A nanobody against a PqqD family protein from Chlorobiaceae

Target sequence: MSYQRSPDALHAEVNGSLILMNVESLAYFEFNDVAKRIWDLLSDGVLSEERIIAILVGEYDVEPERCQTAVATFLKQALEKGFLVKA

Starting nanobody, numbered sequentially like the target: QVQLQESGGGLVQAGGSLRLSCAASAALSRFIVVGWYRQAPGKERAAAAAALGDTTFYAADSVKGRFTISRDNAKNTVYLQMNSLKPEDTAVYYCAAGDRYDPSVRYWGQGTQVTVSS

Here is the predicted structure of the unmutated complex.
């Protein structure tokens, strides 16, 4: 399954916090490190869940199973809140 | 209990300008996002312009370069400057805001009619 940024999603720093916002629903999410990195990876286009996991495992020196869970959790939330769309 | 009150709508000829105002019953620092949404006849409500924090701005493609969102913190008021108006801008315009501290809380005004005649 592949993902890309929603055209309705914005991000900004607000009072020292990095915020992701869907302008149509007014839903927002405060970034953590994993979410920020996934968002950045999608800046230029479409990536699969598997590719995102592979990149993060290589960058964070993290156990693959823990990484898979964190990525899956963020992708689910991001779809539900309208920050990402399936590509 | 935050209230938003729009004003400034009306009838205007194509090519004209209007400025909408949204008076808030709380300081604008209460809101993570403020925006203007519009619902044309027979259409779903959609974002026209919005500001996330002080520095990030959104405008729908149909209004880019024509609509500008701004604020006056001393008056707790958000503005939408609408220039070069077109008949397709005819809609009810709603002020909306998202609460800074509770992501599930959103505030909506009652709407103000803008009608652009050809």
């Amino acid at each position: 399954m592949s993902y890309q940024r929603s055209p309705d999603a914005l991000h900004a720093e607000v009072n020292g916090s990095l915020i992701l916002m869907n302008v149509e629903s007014l839903a927002y999410f405060e970034f953590n490190d994993v979410a920020k990195r996934i968002w950045d990876l999608l800046s230029d286009g479409v990536l699969s869940e598997e590719r995102i996991i592979a990149i993060l495992v290589g960058e964070y020196d993290v156990e693959p199973e823990r990484c898979q869970t964190a990525v899956a959790t963020f992708l689910k939330q991001a779809l539900e809140k309208g920050f990402l769309v399936k590509a | 209990q935050v209230q938003l009150q729009e004003s400034g709508g009306g009838l205007v000829q194509a090519g004209g300008s209007l400025r909408l105002s949204c008076a808030a019953s709380a300081a604008l620092s209460r809101f993570i996002v403020v925006g203007w949404y519009r619902q044309a006849p027979g259409k779903e409500r959609a974002a026209a312009a919005a500001a996330l924090g002080d520095t990030t701005f959104y405008a729908a493609d149909s209004v880019k370069g024509r609509f500008t969102i701004s604020r006056d913190n001393a008056k707790n008021t958000v503005y939408l400057q609408m220039n070069s108006l077109k008949p397709e801008d005819t809609a009810v315009y709603y002020c909306a805001a998202g609460d800074r501290y509770d992501p599930s809380v959103r505030y909506w005004g009652q709407g103000t009619q803008v009608t652009v005649s050809s």

All structures and binding effects described here were inferred by computation, and none was measured.

1. The first candidate swapped Ala96 to Ile in the nanobody's CDR3, and computed binding went down. Alanine had only grazed target Leu26, whereas isoleucine rested against it. Although a few contacts formed elsewhere, binder Val33 lost Leu26, and the backbones of binder Ala47 and Arg100 lost hydrogen bonds to target Glu24 and Tyr28. The branched side chain may have displaced its neighbors. The starting nanobody remained the working design.

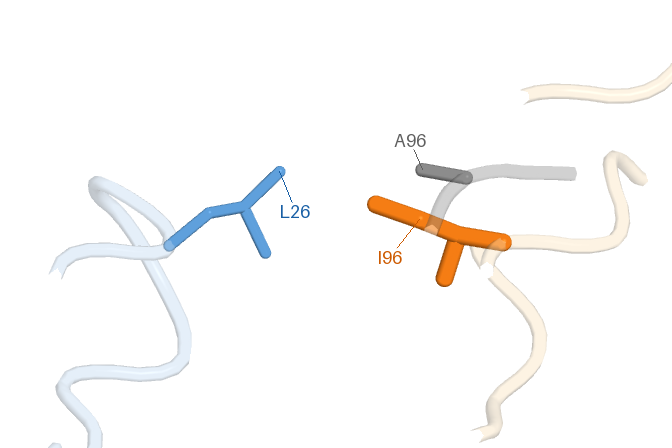
Ala96 to Ile beside target Leu26, with the old side chain in gray, the new one in orange and target residues in blue. Each close-up shows one of several predicted models, with close polar atoms joined by dashes; the text follows the consensus of the predictions, so the two can differ.

2. Val33 to Leu in CDR1, combined with Ala96 to Val, gave weaker predicted binding. Leu33 kept valine's contact with target Met21 but not with Leu26, and Val96 found no stable partner. Binder Ile32 also came away from target Ile19 and Tyr28. Both swaps added bulk near Leu26 without improving contact with it, which suggested limited room there. Neither was kept.

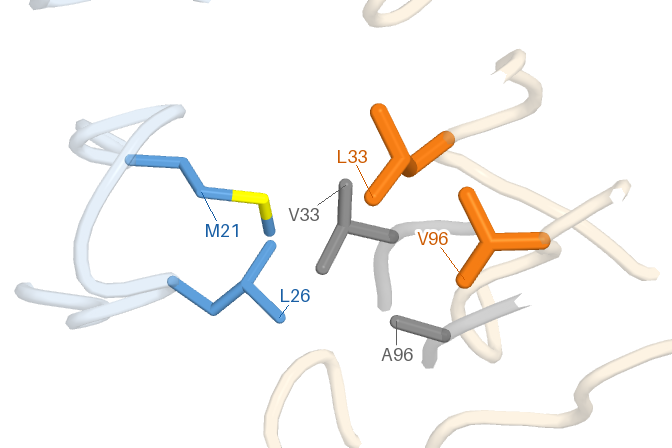
Val33 to Leu and Ala96 to Val, with target Met21 and Leu26.

3. With Tyr58 to Arg in CDR2 and Asp102 to Ser in CDR3, computed binding went down. Arginine still lay against target Leu10 and Val23, but it placed a charge where an aromatic ring had met two nonpolar side chains. Ser102 and its neighbors gained backbone hydrogen bonds to target Tyr28, while binder Arg100 lost its own and Pro103 stopped lying against that residue. The cost could not be assigned to either swap, and both were dropped.

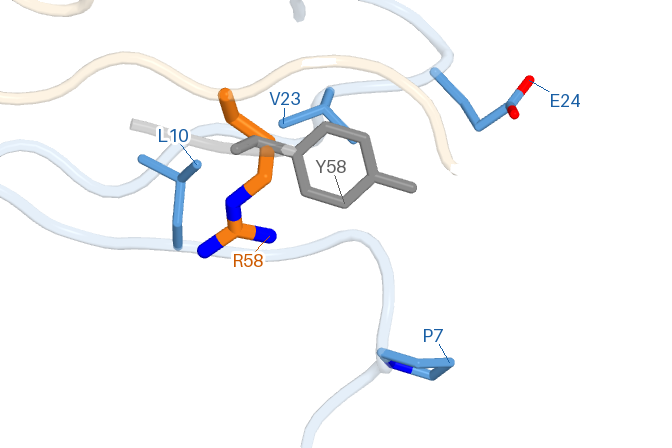
Tyr58 to Arg, with target Pro7, Leu10, Val23 and Glu24.

4. Pairing Leu52 to Ile in CDR2 with Pro103 to Tyr in CDR3 left predicted binding about the same. Leucine had spanned target Leu10, His11, Ala12, Val14 and Met21; isoleucine gave up His11 and Val14 and picked up Ile19. Tyr103 traded proline's nonpolar contact with target Tyr28 for a backbone-to-backbone hydrogen bond, and it reached Phe29. Gains and losses may have canceled, and the working design stayed as it was.

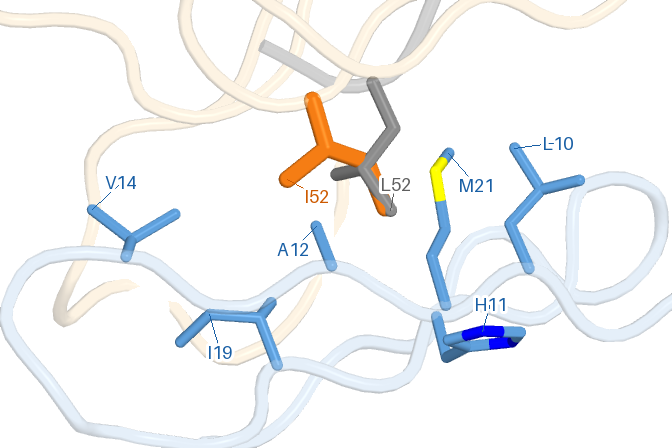
Leu52 to Ile, with target Leu10, His11, Ala12, Val14, Ile19 and Met21.

5. Arg106 to Asn, in CDR3, made no appreciable difference to computed binding. Asparagine retained the contact with target Leu26 but lacked arginine's hydrogen bond to the backbone of Ser25. That bond and the positive charge therefore appeared to contribute little. The swap was not adopted.

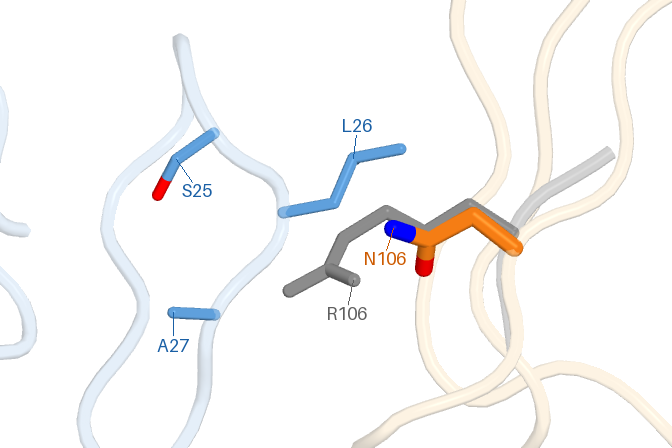
Arg106 to Asn, with target Ser25, Leu26 and Ala27.

6. Val33 to Ala made predicted binding stronger. Valine had touched both Met21 and Leu26 of the target, whereas alanine touched only Met21, and framework Tyr37 of the binder gained contact with target Glu24. A smaller side chain may have let the surfaces settle together more comfortably, consistent with the decline in the candidate that carried leucine here. This candidate became the working design.

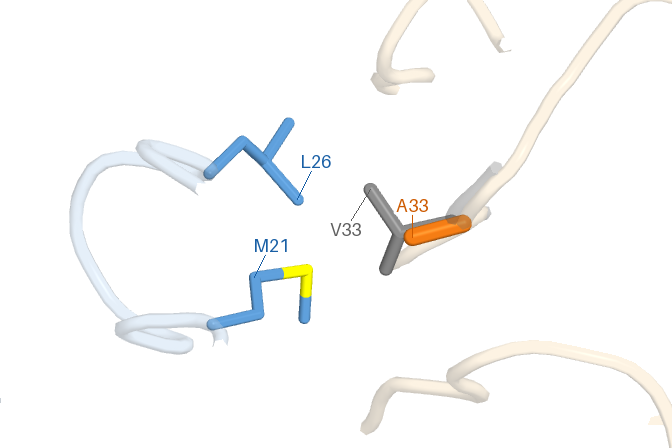
Val33 to Ala, with target Met21 and Leu26.

7. Computed binding went up when Gly53 to Val in CDR2 was combined with Gly98 to Ala in CDR3. Both glycines had been at the fringe of contact. Val53 now met target Val14, which binder Ile32 relinquished, and the Ala98 methyl group lay against target Leu26 and Tyr28. Binder Thr56 also gained a hydrogen bond to the backbone of target His11. The added nonpolar groups plausibly filled small gaps, and both swaps were carried forward.

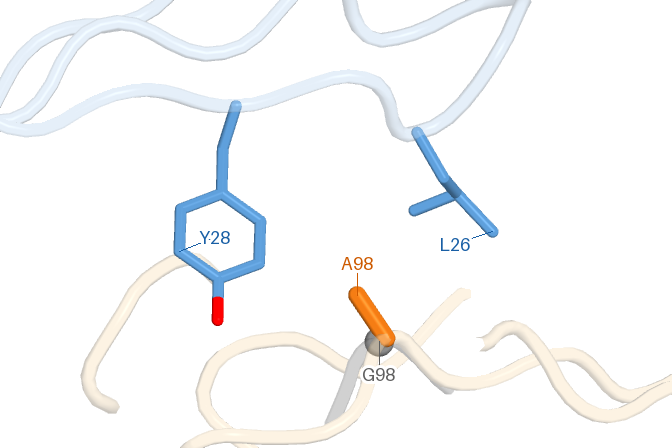
Gly98 to Ala, with target Leu26 and Tyr28.

8. Tyr58 to Gly made predicted binding much weaker. The tyrosine had covered target Leu10 and Val23, and without it the complex could not be modeled reliably, so no new contacts could be read. Removing the ring probably uncovered a nonpolar patch and loosened CDR2. The working design kept Tyr58.

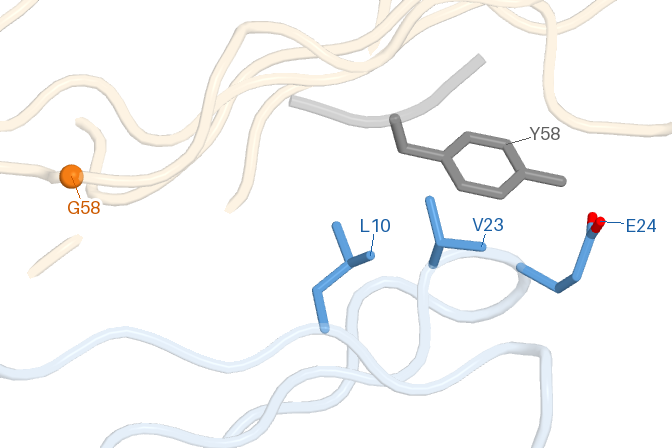
Tyr58 to Gly, laid onto the working design's pose, with target Leu10, Val23 and Glu24.

9. The next candidate carried Leu52 to Trp and, in CDR3, Asp99 to Leu, and computed binding went down sharply. Leu52 had fitted among target Leu10, His11, Ala12, Ile19 and Met21, while the Asp99 backbone had bonded to target Tyr28. The candidate's placement on the target was uncertain. Tryptophan may have been too large for the leucine's site, but the swap at 99 could also have contributed. Both were discarded.

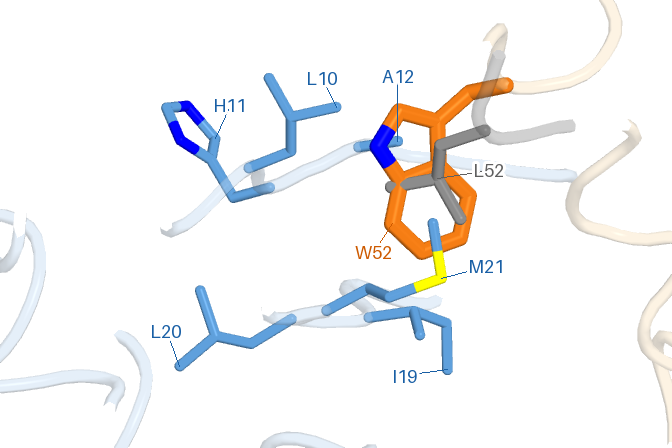
Leu52 to Trp, with target Leu10, His11, Ala12, Ile19, Leu20 and Met21.

10. After Arg106 to Asp, predicted binding was essentially unchanged. Aspartate touched target Leu26 as arginine had, and binder Trp108 joined that contact. With positive, neutral and negative side chains all tolerated, charge seemed unimportant at this position. The working design retained arginine.

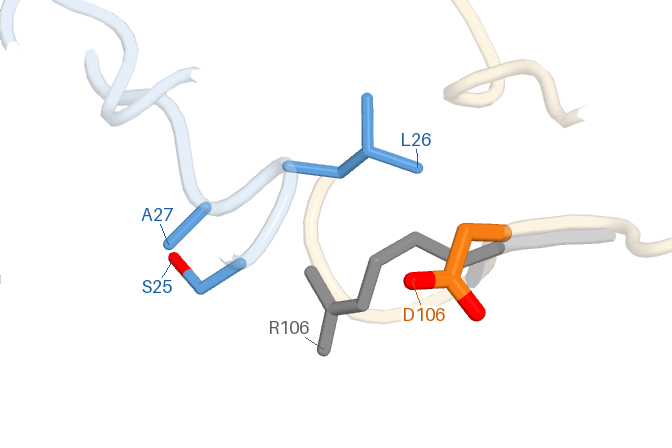
Arg106 to Asp, with target Ser25, Leu26 and Ala27.

11. Two CDR3 swaps, Ala96 to Trp and Arg100 to Trp, produced much weaker predicted binding. Trp96 reached target Met21 and Leu26, and Trp100 met target Val14 instead of bonding to Tyr28 through its backbone. Binder Ala98 lost both Leu26 and Tyr28, and Asp99 lost its hydrogen bond to Tyr28. The large rings apparently pushed the loop off its seat, which new contacts elsewhere did not offset. Neither was kept, and every candidate that had enlarged position 96 had fared worse.

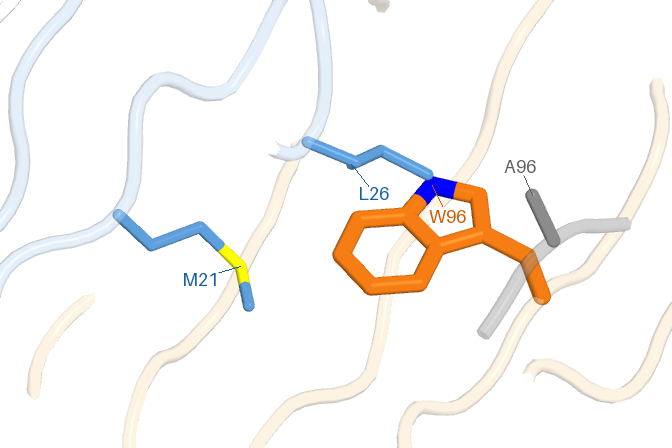
Ala96 to Trp, with target Met21 and Leu26.

12. Ala98 to Gly, a reversion, sent computed binding down. The contacts with target Leu26 and Tyr28 disappeared with the methyl group, although binder Arg106 regained a hydrogen bond to the backbone of target Ser25. This single swap showed that Ala98 contributed to the gain in candidate 7, leaving the share of Val53 unknown. Ala98 stayed.

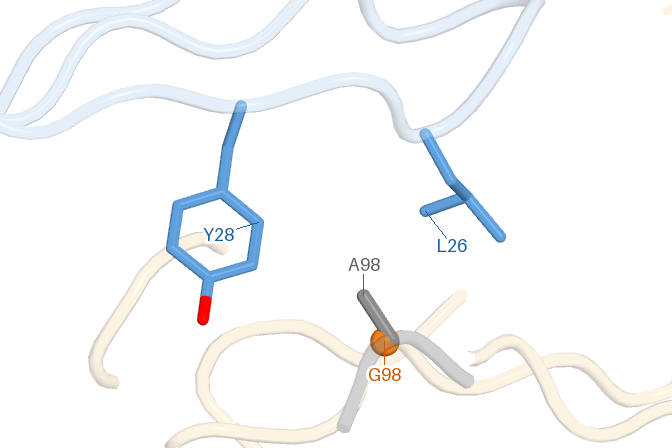
Ala98 to Gly, with target Leu26 and Tyr28.

13. Predicted binding was weaker with Ala98 to Val and Arg106 to Leu. Val98 touched the same target residues as alanine, Leu26 and Tyr28, and Leu106 still touched Leu26. Binder Trp108 gained Leu26, while Tyr37 lost target Glu24. These small shifts did not clearly explain the decline. Since position 106 had tolerated other swaps, crowding by the branched valine was a plausible but unproven cause. The pair was set aside.

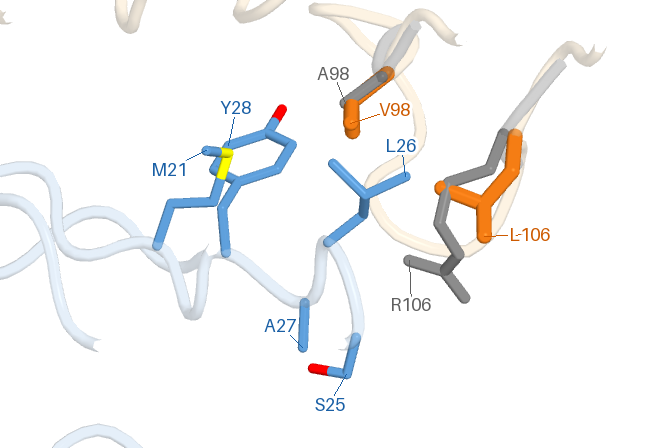
Ala98 to Val and Arg106 to Leu, with target Met21, Ser25, Leu26, Ala27 and Tyr28.

14. Leu52 to Ile, this time with Arg106 to Gly, brought computed binding down. Isoleucine kept four of leucine's target partners but lost Ile19, and Gly106 no longer held Leu26. Binder Thr56 shifted from target Leu10 to His11. Ile52 had been part of a neutral candidate earlier, so the missing side chain at 106 may have mattered more, though the backgrounds differed. The working design was unchanged.

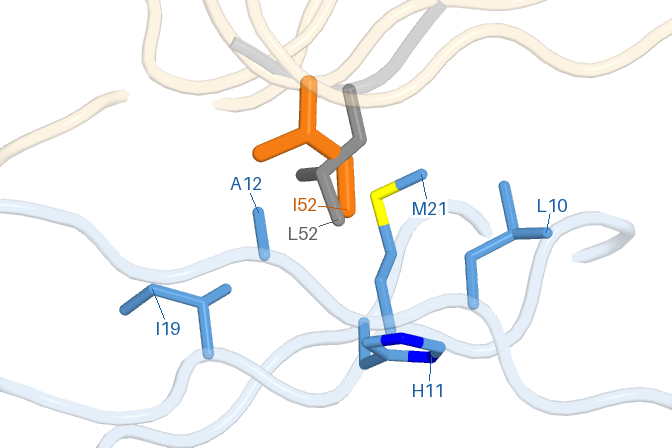
Leu52 to Ile, with target Leu10, His11, Ala12, Ile19 and Met21.

15. Thr55 to Ile in CDR2, together with Pro103 to Asn, gave stronger predicted binding. Threonine had only skimmed target Ala12, whereas isoleucine made a nonpolar contact with it. Asn103 preserved proline's contact with target Tyr28 and added a hydrogen bond to that residue's backbone, which a proline side chain cannot form. Either swap or both could have supplied the gain, and both entered the working design.

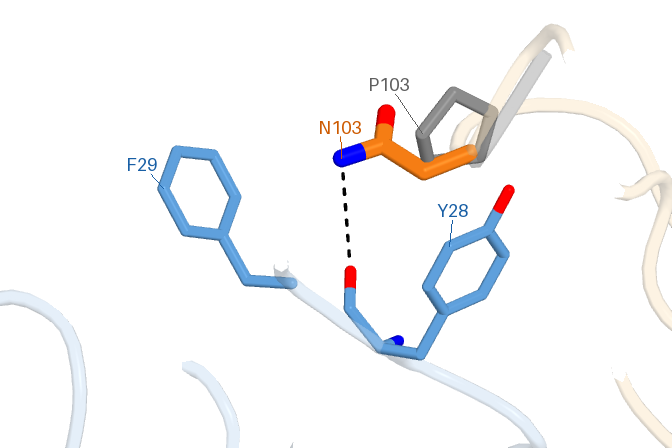
Pro103 to Asn, with target Tyr28 and Phe29.

16. When Ala98 to Trp was tried alone, computed binding went down. Tryptophan kept target Leu26 and Tyr28, reached Met21 and donated a hydrogen bond to the Leu26 backbone. However, binder Tyr37 moved from target Glu24 to Val23, having also lost Glu24 in the candidate with Val98. The extra contacts may have come at the price of wedging the surfaces apart. Alanine was retained.

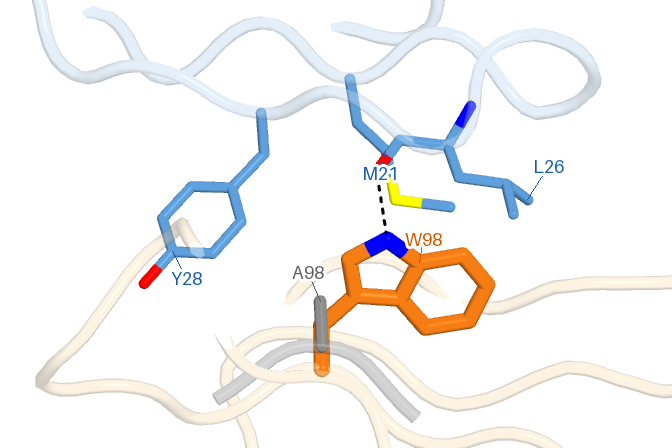
Ala98 to Trp, with target Met21, Leu26 and Tyr28.

17. Asp99 to Asn had no clear effect on predicted binding. Both residues bonded to target Tyr28 through the binder's backbone, which probably explained why removing the side-chain charge mattered so little. The working design kept aspartate.

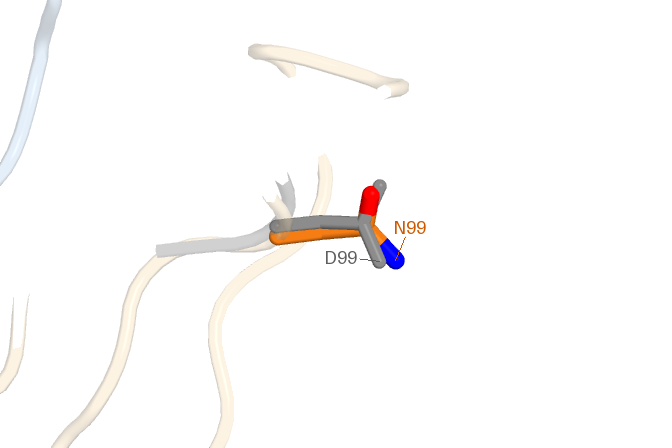
Asp99 to Asn, with no target residue close enough to be drawn.

18. Leu52 to Met, paired with Ala97 to Pro in CDR3, made predicted binding far weaker. Leu52 had been in contact with target Leu10, His11, Ala12 and Met21, whereas Ala97 had scarcely reached Leu26. No dependable model of the complex emerged. Proline may have distorted the base of CDR3, or flexible methionine may have fitted less well than leucine. Neither swap was kept.

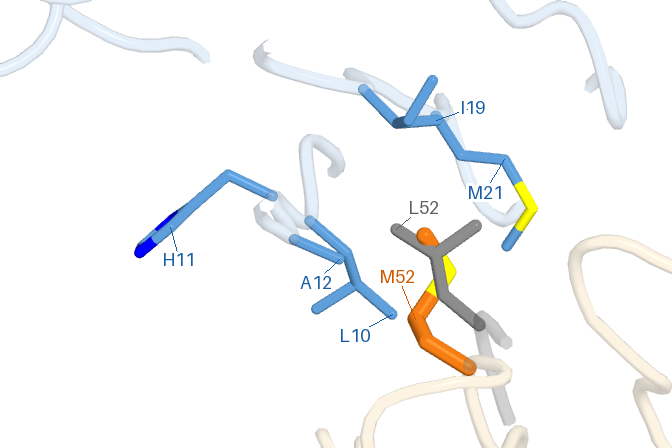
Leu52 to Met, with target Leu10, His11, Ala12, Ile19 and Met21.

The best design overall was candidate 15, which carried Val33 to Ala, Gly53 to Val, Thr55 to Ile, Gly98 to Ala and Pro103 to Asn. Its predicted binding was much stronger than that of the starting nanobody, and its interface was modeled with confidence.

Final sequence: QVQLQESGGGLVQAGGSLRLSCAASAALSRFIAVGWYRQAPGKERAAAAAALVDITFYAADSVKGRFTISRDNAKNTVYLQMNSLKPEDTAVYYCAAADRYDNSVRYWGQGTQVTVSS

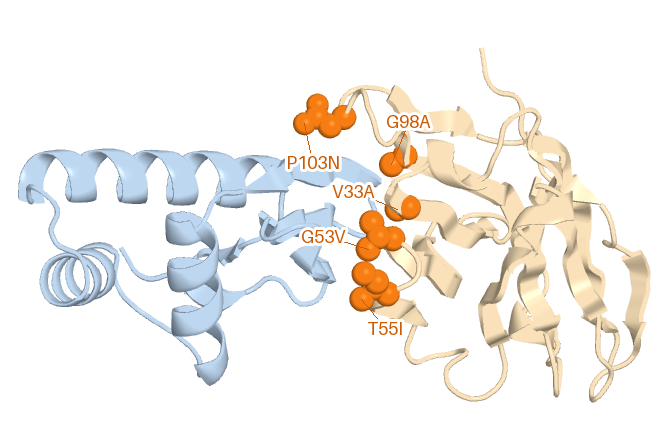
The final complex, with the target in pale blue, the nanobody in pale orange and the side chains that differ from the start as orange spheres.

Overall, the predictions favored closely fitted nonpolar side chains over the target's strand residues. In CDR2, Leu52 covered target Leu10 to Ala12 and Met21, and Tyr58 covered Leu10 and Val23, where a large, preferably aromatic side chain appeared necessary. Val53 and Ile55 extended this coverage to target Val14 and Ala12, although each was introduced only as part of a pair. In CDR1, Ile32 met target Ile19 and Tyr28. Near target Met21, Leu26 and Tyr28, the predictions favored alanine at binder positions 33, 96 and 98, with glycine too small at 98.

Hydrogen bonds in the model tied binder Tyr37 and Ala47 to the target's Val23–Glu24 loop, Thr56 to target His11, and Asp99, Arg100 and Asn103 to target Tyr28. Each involved the backbone of one partner. Charge mattered little at binder positions 99 and 106, though a side chain touching target Leu26 seemed worth keeping at 106. The predictions argued against removing the ring at 58 and against adding bulk at 96 or 98, even when that created more contacts. With less certainty, because the swaps were paired, they also disfavored leucine at 33 or 99, tryptophan or methionine at 52, proline at 97 and tryptophan at 100.